Client: How does a binder grip a largely helical surface where hydrophobic side chains lie among charged and polar ones? My target is a DUF1492 domain-containing protein from Bacillota.

Target sequence: MNAKTYLGQAYRMNLRINNQLEQLEQLKALTSKITSSFGKERVSCTKEKSPMENAIIKIVVAEDEINRTIDRFIDLKVEISSNIQKLDNFENRILLELRYLCFNTWEEIAAKMNYRTSYIYKIHNRALKAMEKVMLGGKV

Starting 90-residue minibinder: DEAVRRAFREFLREARRGPDSPEVERAKERYLALLRRLPAREIHRAADVVLAEMKRFKDEPEVRRQLRRLLREAKRLNQEQARREARRRQ

A model of the two together, with the target as the first chain:
Amino acid sequence: MNAKTYLGQAYRMNLRINNQLEQLEQLKALTSKITSSFGKERVSCTKEKSPMENAIIKIVVAEDEINRTIDRFIDLKVEISSNIQKLDNFENRILLELRYLCFNTWEEIAAKMNYRTSYIYKIHNRALKAMEKVMLGGKV
Amino acid sequence: DEAVRRAFREFLREARRGPDSPEVERAKERYLALLRRLPAREIHRAADVVLAEMKRFKDEPEVRRQLRRLLREAKRLNQEQARREARRRQ
Repeated sequence: MNAKTYLGQAYRMNLRINNQLEQLEQLKALTSKITSSFGKERVSCTKEKSPMENAIIKIVVAEDEINRTIDRFIDLKVEISSNIQKLDNFENRILLELRYLCFNTWEEIAAKMNYRTSYIYKIHNRALKAMEKVMLGGKV
Repeated sequence: DEAVRRAFREFLREARRGPDSPEVERAKERYLALLRRLPAREIHRAADVVLAEMKRFKDEPEVRRQLRRLLREAKRLNQEQARREARRRQ
């Protein structure tokens, strides 16, 4: 796995969390609609799970999934940050942090570091090369 | 941002004393109320502080769970504020 793919894991996990949070809110809204639209069905007539019980189970499962995904995201960001801190070059560290932990655009990074965007791409390539060395030294 | 730091320390203190106590929820609400008043960049920085503290509590899963909950809410506020700021630039 190359440095860019490794560093990009946090961004992909962040997108997954955002999507999961959106799906959970939609699920909660649907369940609230069911409760307010109709009363309970004749529950005494069946031993099967009702549509309401199934919706609640989906919410509980979704909440648990989100919590696990957030835990993985936290551990991943901490690990990536720790490996970035092994780089000697200050500019390489700052650029990788801004890009891959803070999710800044290249334009935002250029503005924050007070460089032209073309020079930012040069730093990025240099930083990826340095990160490859850290990954080789840190791998078992 | 001293008020934000004090609110976070209070949240952490309550989480360590009793992670399931109602004092944790009240401290969380106070912290989030302060975050709602900040620009998106500052909310992001506050969330990074929470994340950094989580590695200190790797062996205390209940405290880490409360920090995770706080992080989730801080991320939510960050996204909401960032969207408002983008609309203002229109």

Consultant: It has to cover the hydrophobic groups while giving buried polar ones a partner. All structures and binding outcomes here come from computation, not measurement.

At the start, binder helix 3 sets H44 against target C102, D48 against K77 and L51 against I74. On helix 4, R72 lies against target L21 and K75 hydrogen-bonds to N14. Each variant is compared with the template, the best design so far.

Client: Does the L51A, K75M variant bind more tightly than the start?

Consultant: Yes, it is predicted to bind far more tightly, and becomes the template. A51 only grazes target I74, while M75 trades the lysine's hydrogen bond for nonpolar contact with target I17. The binder repositions: R41 gains a salt bridge with target E108, and R72 gains one with E63 and reaches I66. A smaller residue at 51 may let the helices settle, but neither substitution is isolated.

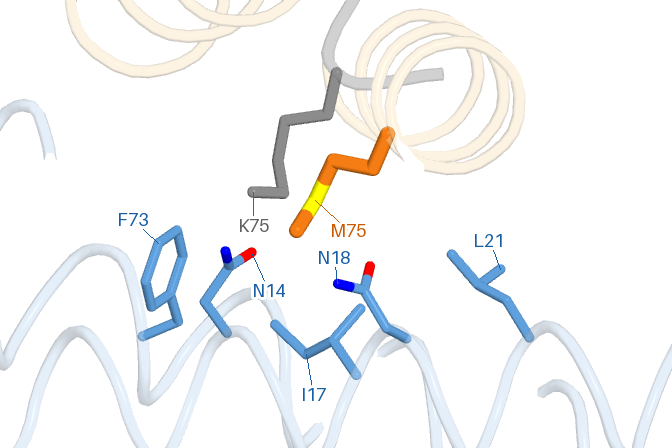
K75M near target N14, I17 and L21, with the old side chain gray, the new one orange and target residues blue. Only one of the repeated predictions is pictured each time, with dashes for its possible hydrogen bonds; the text goes by what most predictions agree on, which may be fewer bonds.

Client: Does K58Y, in a binder loop, improve binding?

Consultant: No, predicted binding is far worse, with no reliable docking arrangement. K58 only brushes target D75, so contacts explain little. Tyrosine may suit the loop poorly, or the positive charge may help near that aspartate.

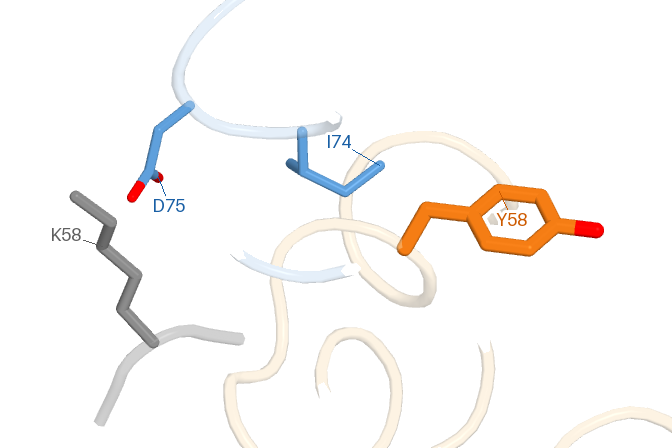
K58Y overlaid on the earlier pose, near target I74 and D75.

Client: Does A51P make a better or a worse binder?

Consultant: A worse one, by prediction. Proline makes more contact with target I74 than alanine does, but binder R72 loses its hydrogen bond to N67. Proline lacks the backbone NH that a helix uses, so it may distort helix 3.

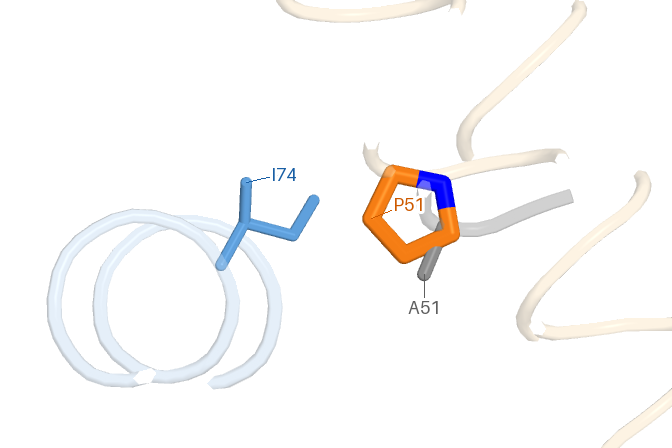
A51P beside target I74.

Client: Do R41Y, A51L and R72L together tighten binding?

Consultant: No, the modelled binding is far weaker, and the pose moves. On helix 3, Y41 rests against target K112 instead of pairing with E108, and L51 meets F73 and I74. On helix 4, L72 keeps target L21 but loses I66, I70 and the polar links to E63 and N67. Added hydrophobicity apparently cannot replace the arginines, though the blame is hard to divide.

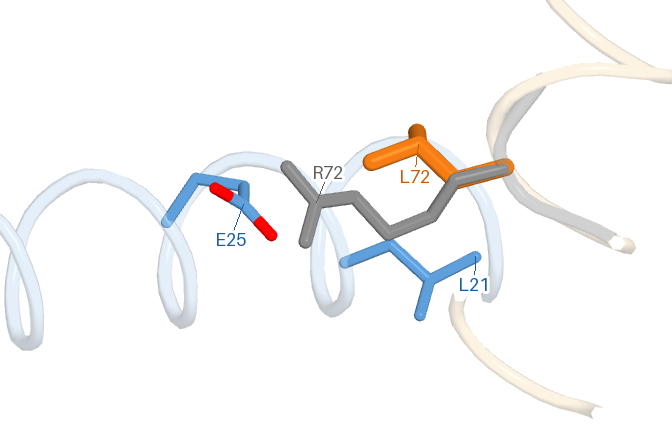
R72L near target L21 and E25, with the old binder overlaid on the new pose.

Client: Does binding go up with R41E, R72E and M75G?

Consultant: No, it is expected to fall sharply, and no dependable pose emerges. The glutamates replace arginines that pair with target E108 and E63, presumably turning attraction into repulsion. Glycine removes the side chain covering target I17 and tends to loosen helices.

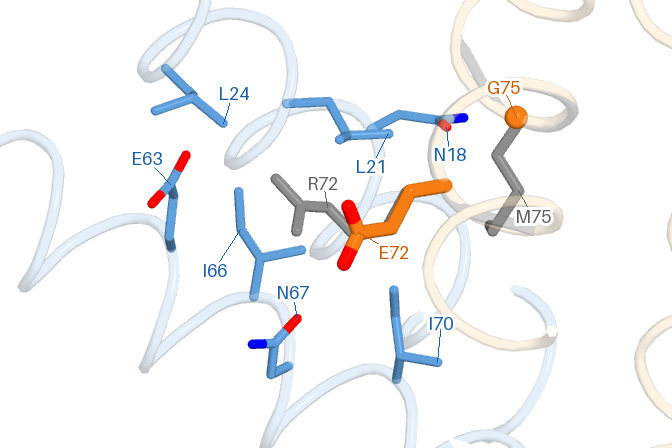
R72E and M75G overlaid on the earlier pose, near target L21, E63, I66 and N67.

Client: Is K55I, on helix 3, better or worse?

Consultant: Better in the prediction, so it joins the template. Lysine lies against target V78 alone, whereas isoleucine covers both I74 and V78. Fuller coverage of this hydrophobic patch with an uncharged residue plausibly explains the gain.

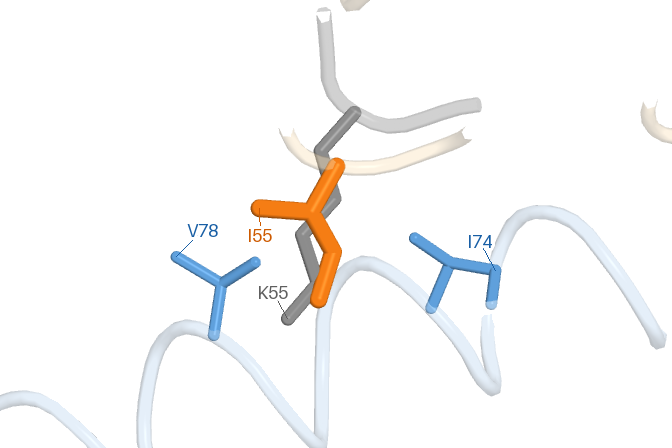
K55I beside target I74 and V78.

Client: Does R68K, on helix 4, bind more tightly than the template?

Consultant: No, it is computed to bind less tightly. Both residues lie against target N67 and I70 and form a salt bridge with D71, so the contacts do not explain the loss. Arginine's broad, flat tip may simply fit better.

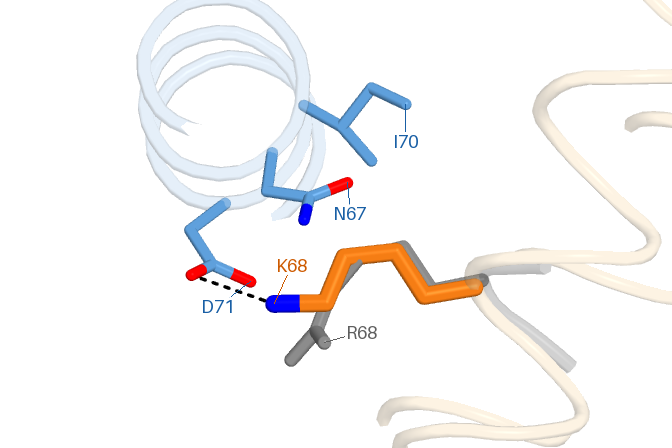
R68K beside target N67, I70 and D71.

Client: Do R64H and R83E improve binding?

Consultant: No, the prediction is much worse, with no trustworthy placement. In the template these helix 4 arginines form salt bridges, R64 with target D71 and R83 with E22. Histidine is shorter and mostly neutral, and glutamate would repel E22. Either could account for the loss.

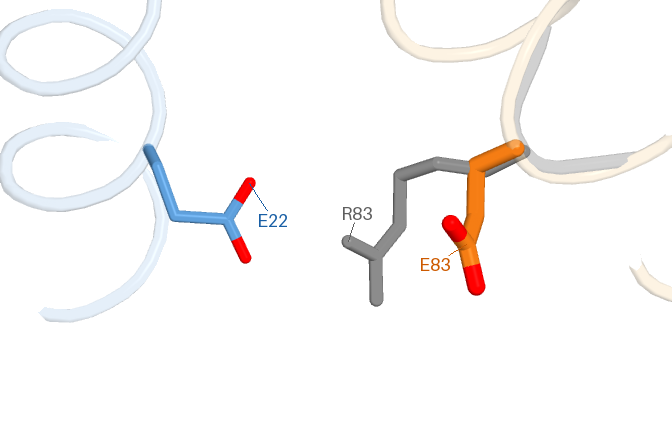
R83E overlaid on the earlier pose, near target E22.

Client: Do H44Q and I55H make it better or worse?

Consultant: They give a better predicted binder, and both enter the template. On helix 3, Q44 gives up histidine's hydrogen bond to the target C102 backbone and just grazes F103. H55 keeps V78 but loses the I74 contact in this model. Meanwhile, binder R41 gains a hydrogen bond to the backbone of F103 in the target's loop. That may outweigh the losses, but neither substitution can be credited alone.

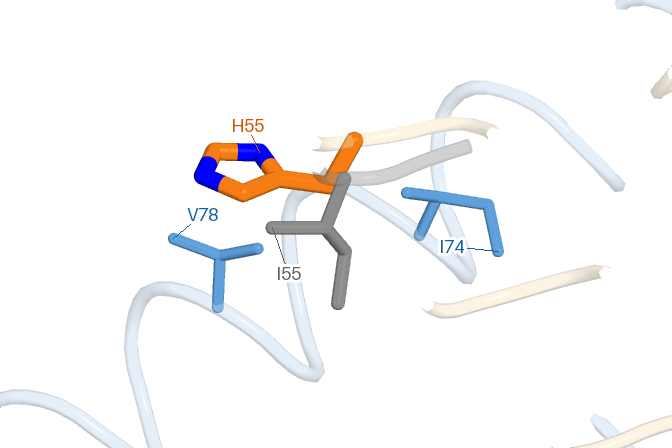
I55H beside target I74 and V78.

Client: Does the H55I, L71V variant bind more tightly?

Consultant: No, far less tightly in the model. I55 still meets target V78, and V71 on helix 4 presses on I70, which leucine only skims. Elsewhere, binder M54, R76 and Q79 lose contact with target I70, E25 and N18. Isoleucine has already worked at 55, so I suspect valine, whose branching near the backbone suits helices poorly.

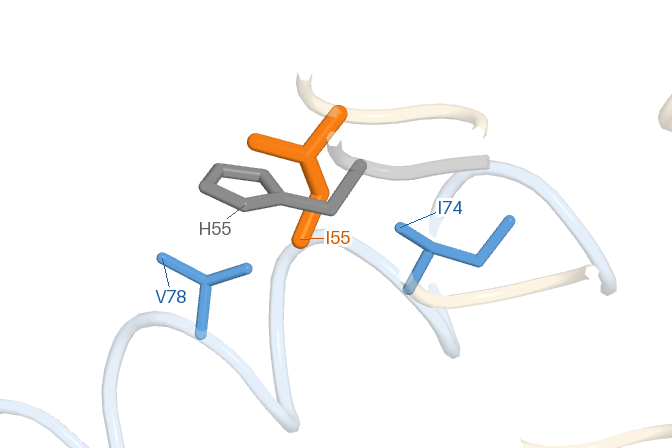
H55I near target I74 and V78.

Client: Does binding improve with R64Q and R72N?

Consultant: No, predicted binding drops steeply and the placement becomes uncertain. These neutral amides cannot form the arginines' salt bridges with target D71 and E63. Asparagine is also probably too short to cover target I66 and I70, so polarity alone seems insufficient.

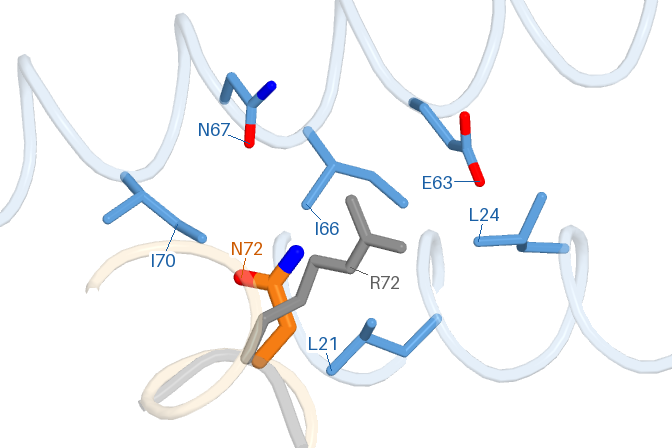
R72N near target L21, E63, I66, N67 and I70.

Client: Are H55N, R64G and R72Y better or worse?

Consultant: Much worse, as modelled. N55 keeps target V78, but G64 loses the D71 salt bridge and finds no stable partner. Y72 covers target L21, I66 and I70, yet drops the polar links to E63 and N67. A new salt bridge from binder K58 to target D75 does not rescue it. The lost arginine interactions are a likely cause, though glycine may also weaken helix 4.

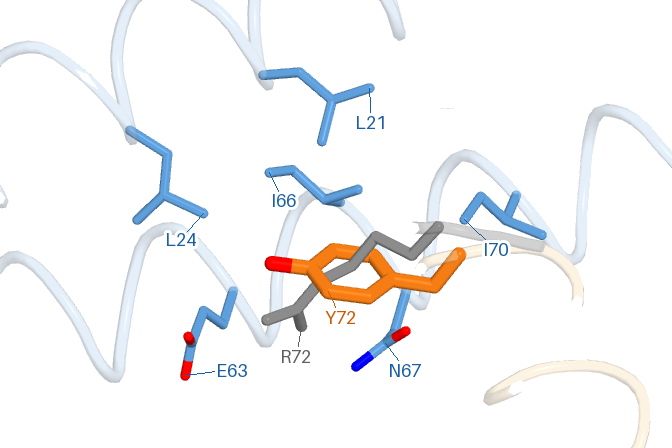
R72Y among target L21, E63, I66, N67 and I70.

Client: Do A51T and R68Y give a tighter grip?

Consultant: No, a far weaker one is predicted, without a credible pose. Tyrosine cannot reproduce R68's salt bridge with target D71, and threonine adds a branched, polar group beside target I74. Either could upset the fit.

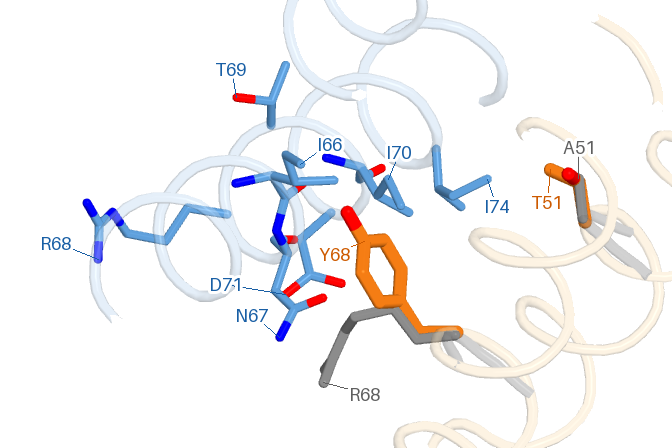
R68Y and A51T overlaid on the earlier pose, near target N67, I70, D71 and I74.

Client: Does binding go up with H55R and R68F?

Consultant: No, computed binding is far worse, and docking is again unresolved. Arginine brings charge to where H55 meets hydrophobic target V78, while phenylalanine removes the charge that pairs with target D71. Both look mismatched, although their effects cannot be separated.

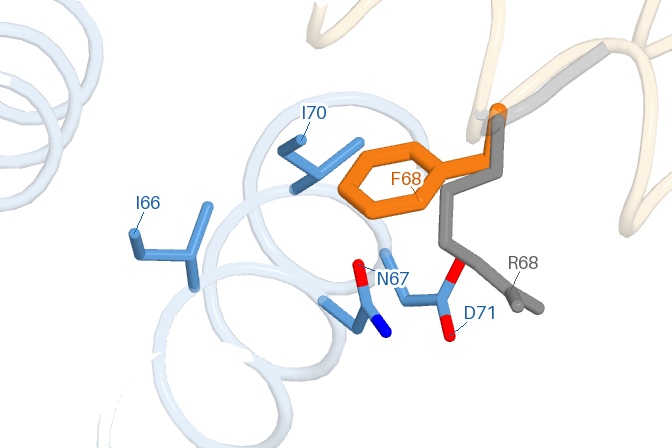
R68F overlaid on the earlier pose, near target N67, I70 and D71.

Client: Do R45E, M54I and R68K make a better or a worse binder?

Consultant: A better one in the prediction, and all three join the template. On helix 3, R45 sits near the like charge of target K112, whereas E45 forms a salt bridge with it. I54 touches target I70 and I74 more lightly than methionine does, while binder L71 and R72 gain contact with I70 and L21. K68 preserves the salt bridge to target D71. R68K alone is unfavorable in the earlier template, so the gain probably comes from the others, with the charge reversal the clearest candidate.

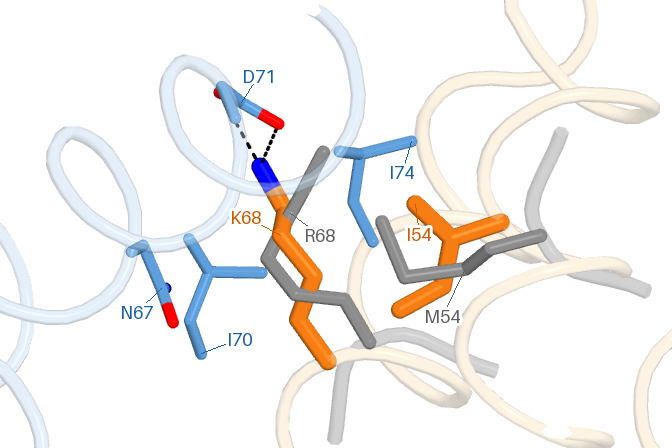
R68K and M54I near target N67, I70, D71 and I74.

Client: Does the L71V, M75F variant bind more tightly?

Consultant: No, it is expected to bind far less tightly, and has no convincing pose. Valine shortens the side chain resting on target I70, and a rigid ring may crowd I17 where flexible methionine fits. Both variants containing L71V fare badly, so phenylalanine need not be at fault.

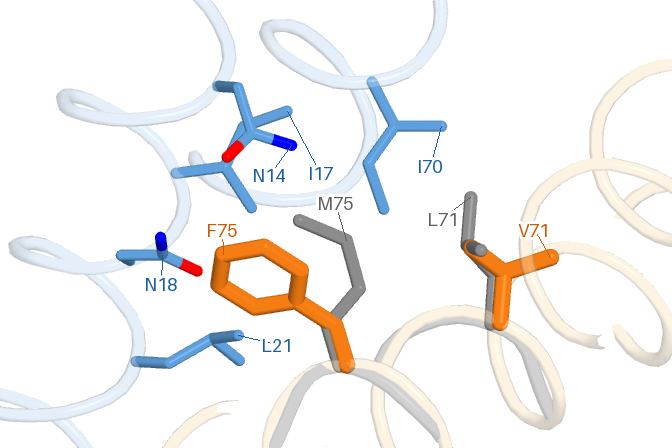
M75F and L71V overlaid on the earlier pose, near target I17, L21 and I70.

Client: Do R41S and A51K improve binding?

Consultant: No, predicted binding is worse. Serine loses R41's hydrogen bonds to the target C102 and F103 backbone, its contact with N104 and its salt bridge with E108. K51 reaches target F73 and I74 but puts positive charge near K77. The salt bridges from binder E45 and D48 also disappear, suggesting a wider disturbance along helix 3.

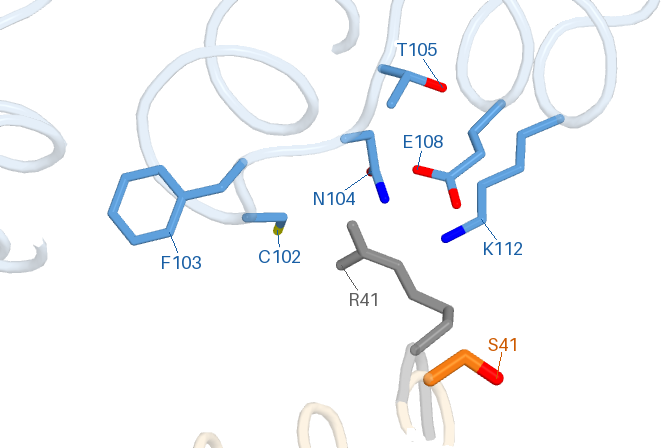
R41S near target C102, F103, N104 and E108.

Client: Which design is best overall?

Consultant: The template carrying H44Q, R45E, L51A, M54I, K55H, R68K and K75M. It is predicted to bind far better than the start, with a confidently modelled interface.

Final sequence: DEAVRRAFREFLREARRGPDSPEVERAKERYLALLRRLPAREIQEAADVVAAEIHRFKDEPEVRRQLKRLLREAMRLNQEQARREARRRQ

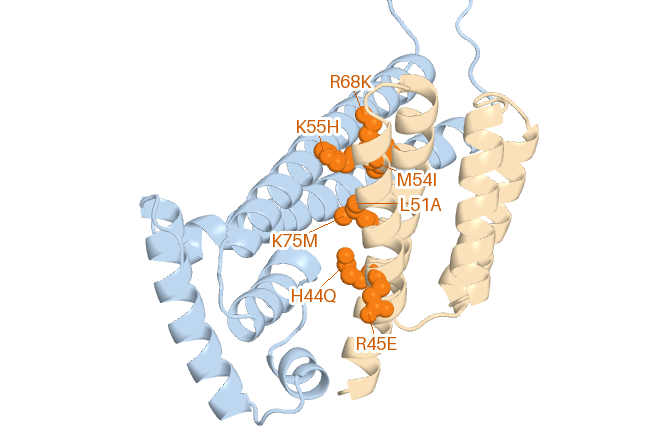
The final complex, with the target pale blue, the binder pale orange and side chains that differ from the start as orange spheres.

Client: What does this target want from a binder?

Consultant: The predictions favor charges matched to each patch. On helix 3, that means R41 for target E108 and the neighboring loop backbone, with acidic E45 and D48 facing K112 and K77. On helix 4, it means positive residues at 64 and 68 for target D71, with arginine ahead of lysine at 68 in the direct comparison. Binder R65 and R83 pair with target D64 and E22. R72 appears to suit its mixed surroundings, lying against target L21, E63, I66 and I70 while hydrogen-bonding to N67.

For the hydrophobic patches, they favor a small alanine at 51, histidine or isoleucine at 55 over target I74 and V78, leucine at 71 against I70, and methionine at 75 against I17.

They disfavor proline at 51 and tyrosine at 58. They also argue against larger residues at 51, valine at 71, and neutral or acidic replacements at 41, 64, 68, 72 and 83, though that evidence comes from combined substitutions.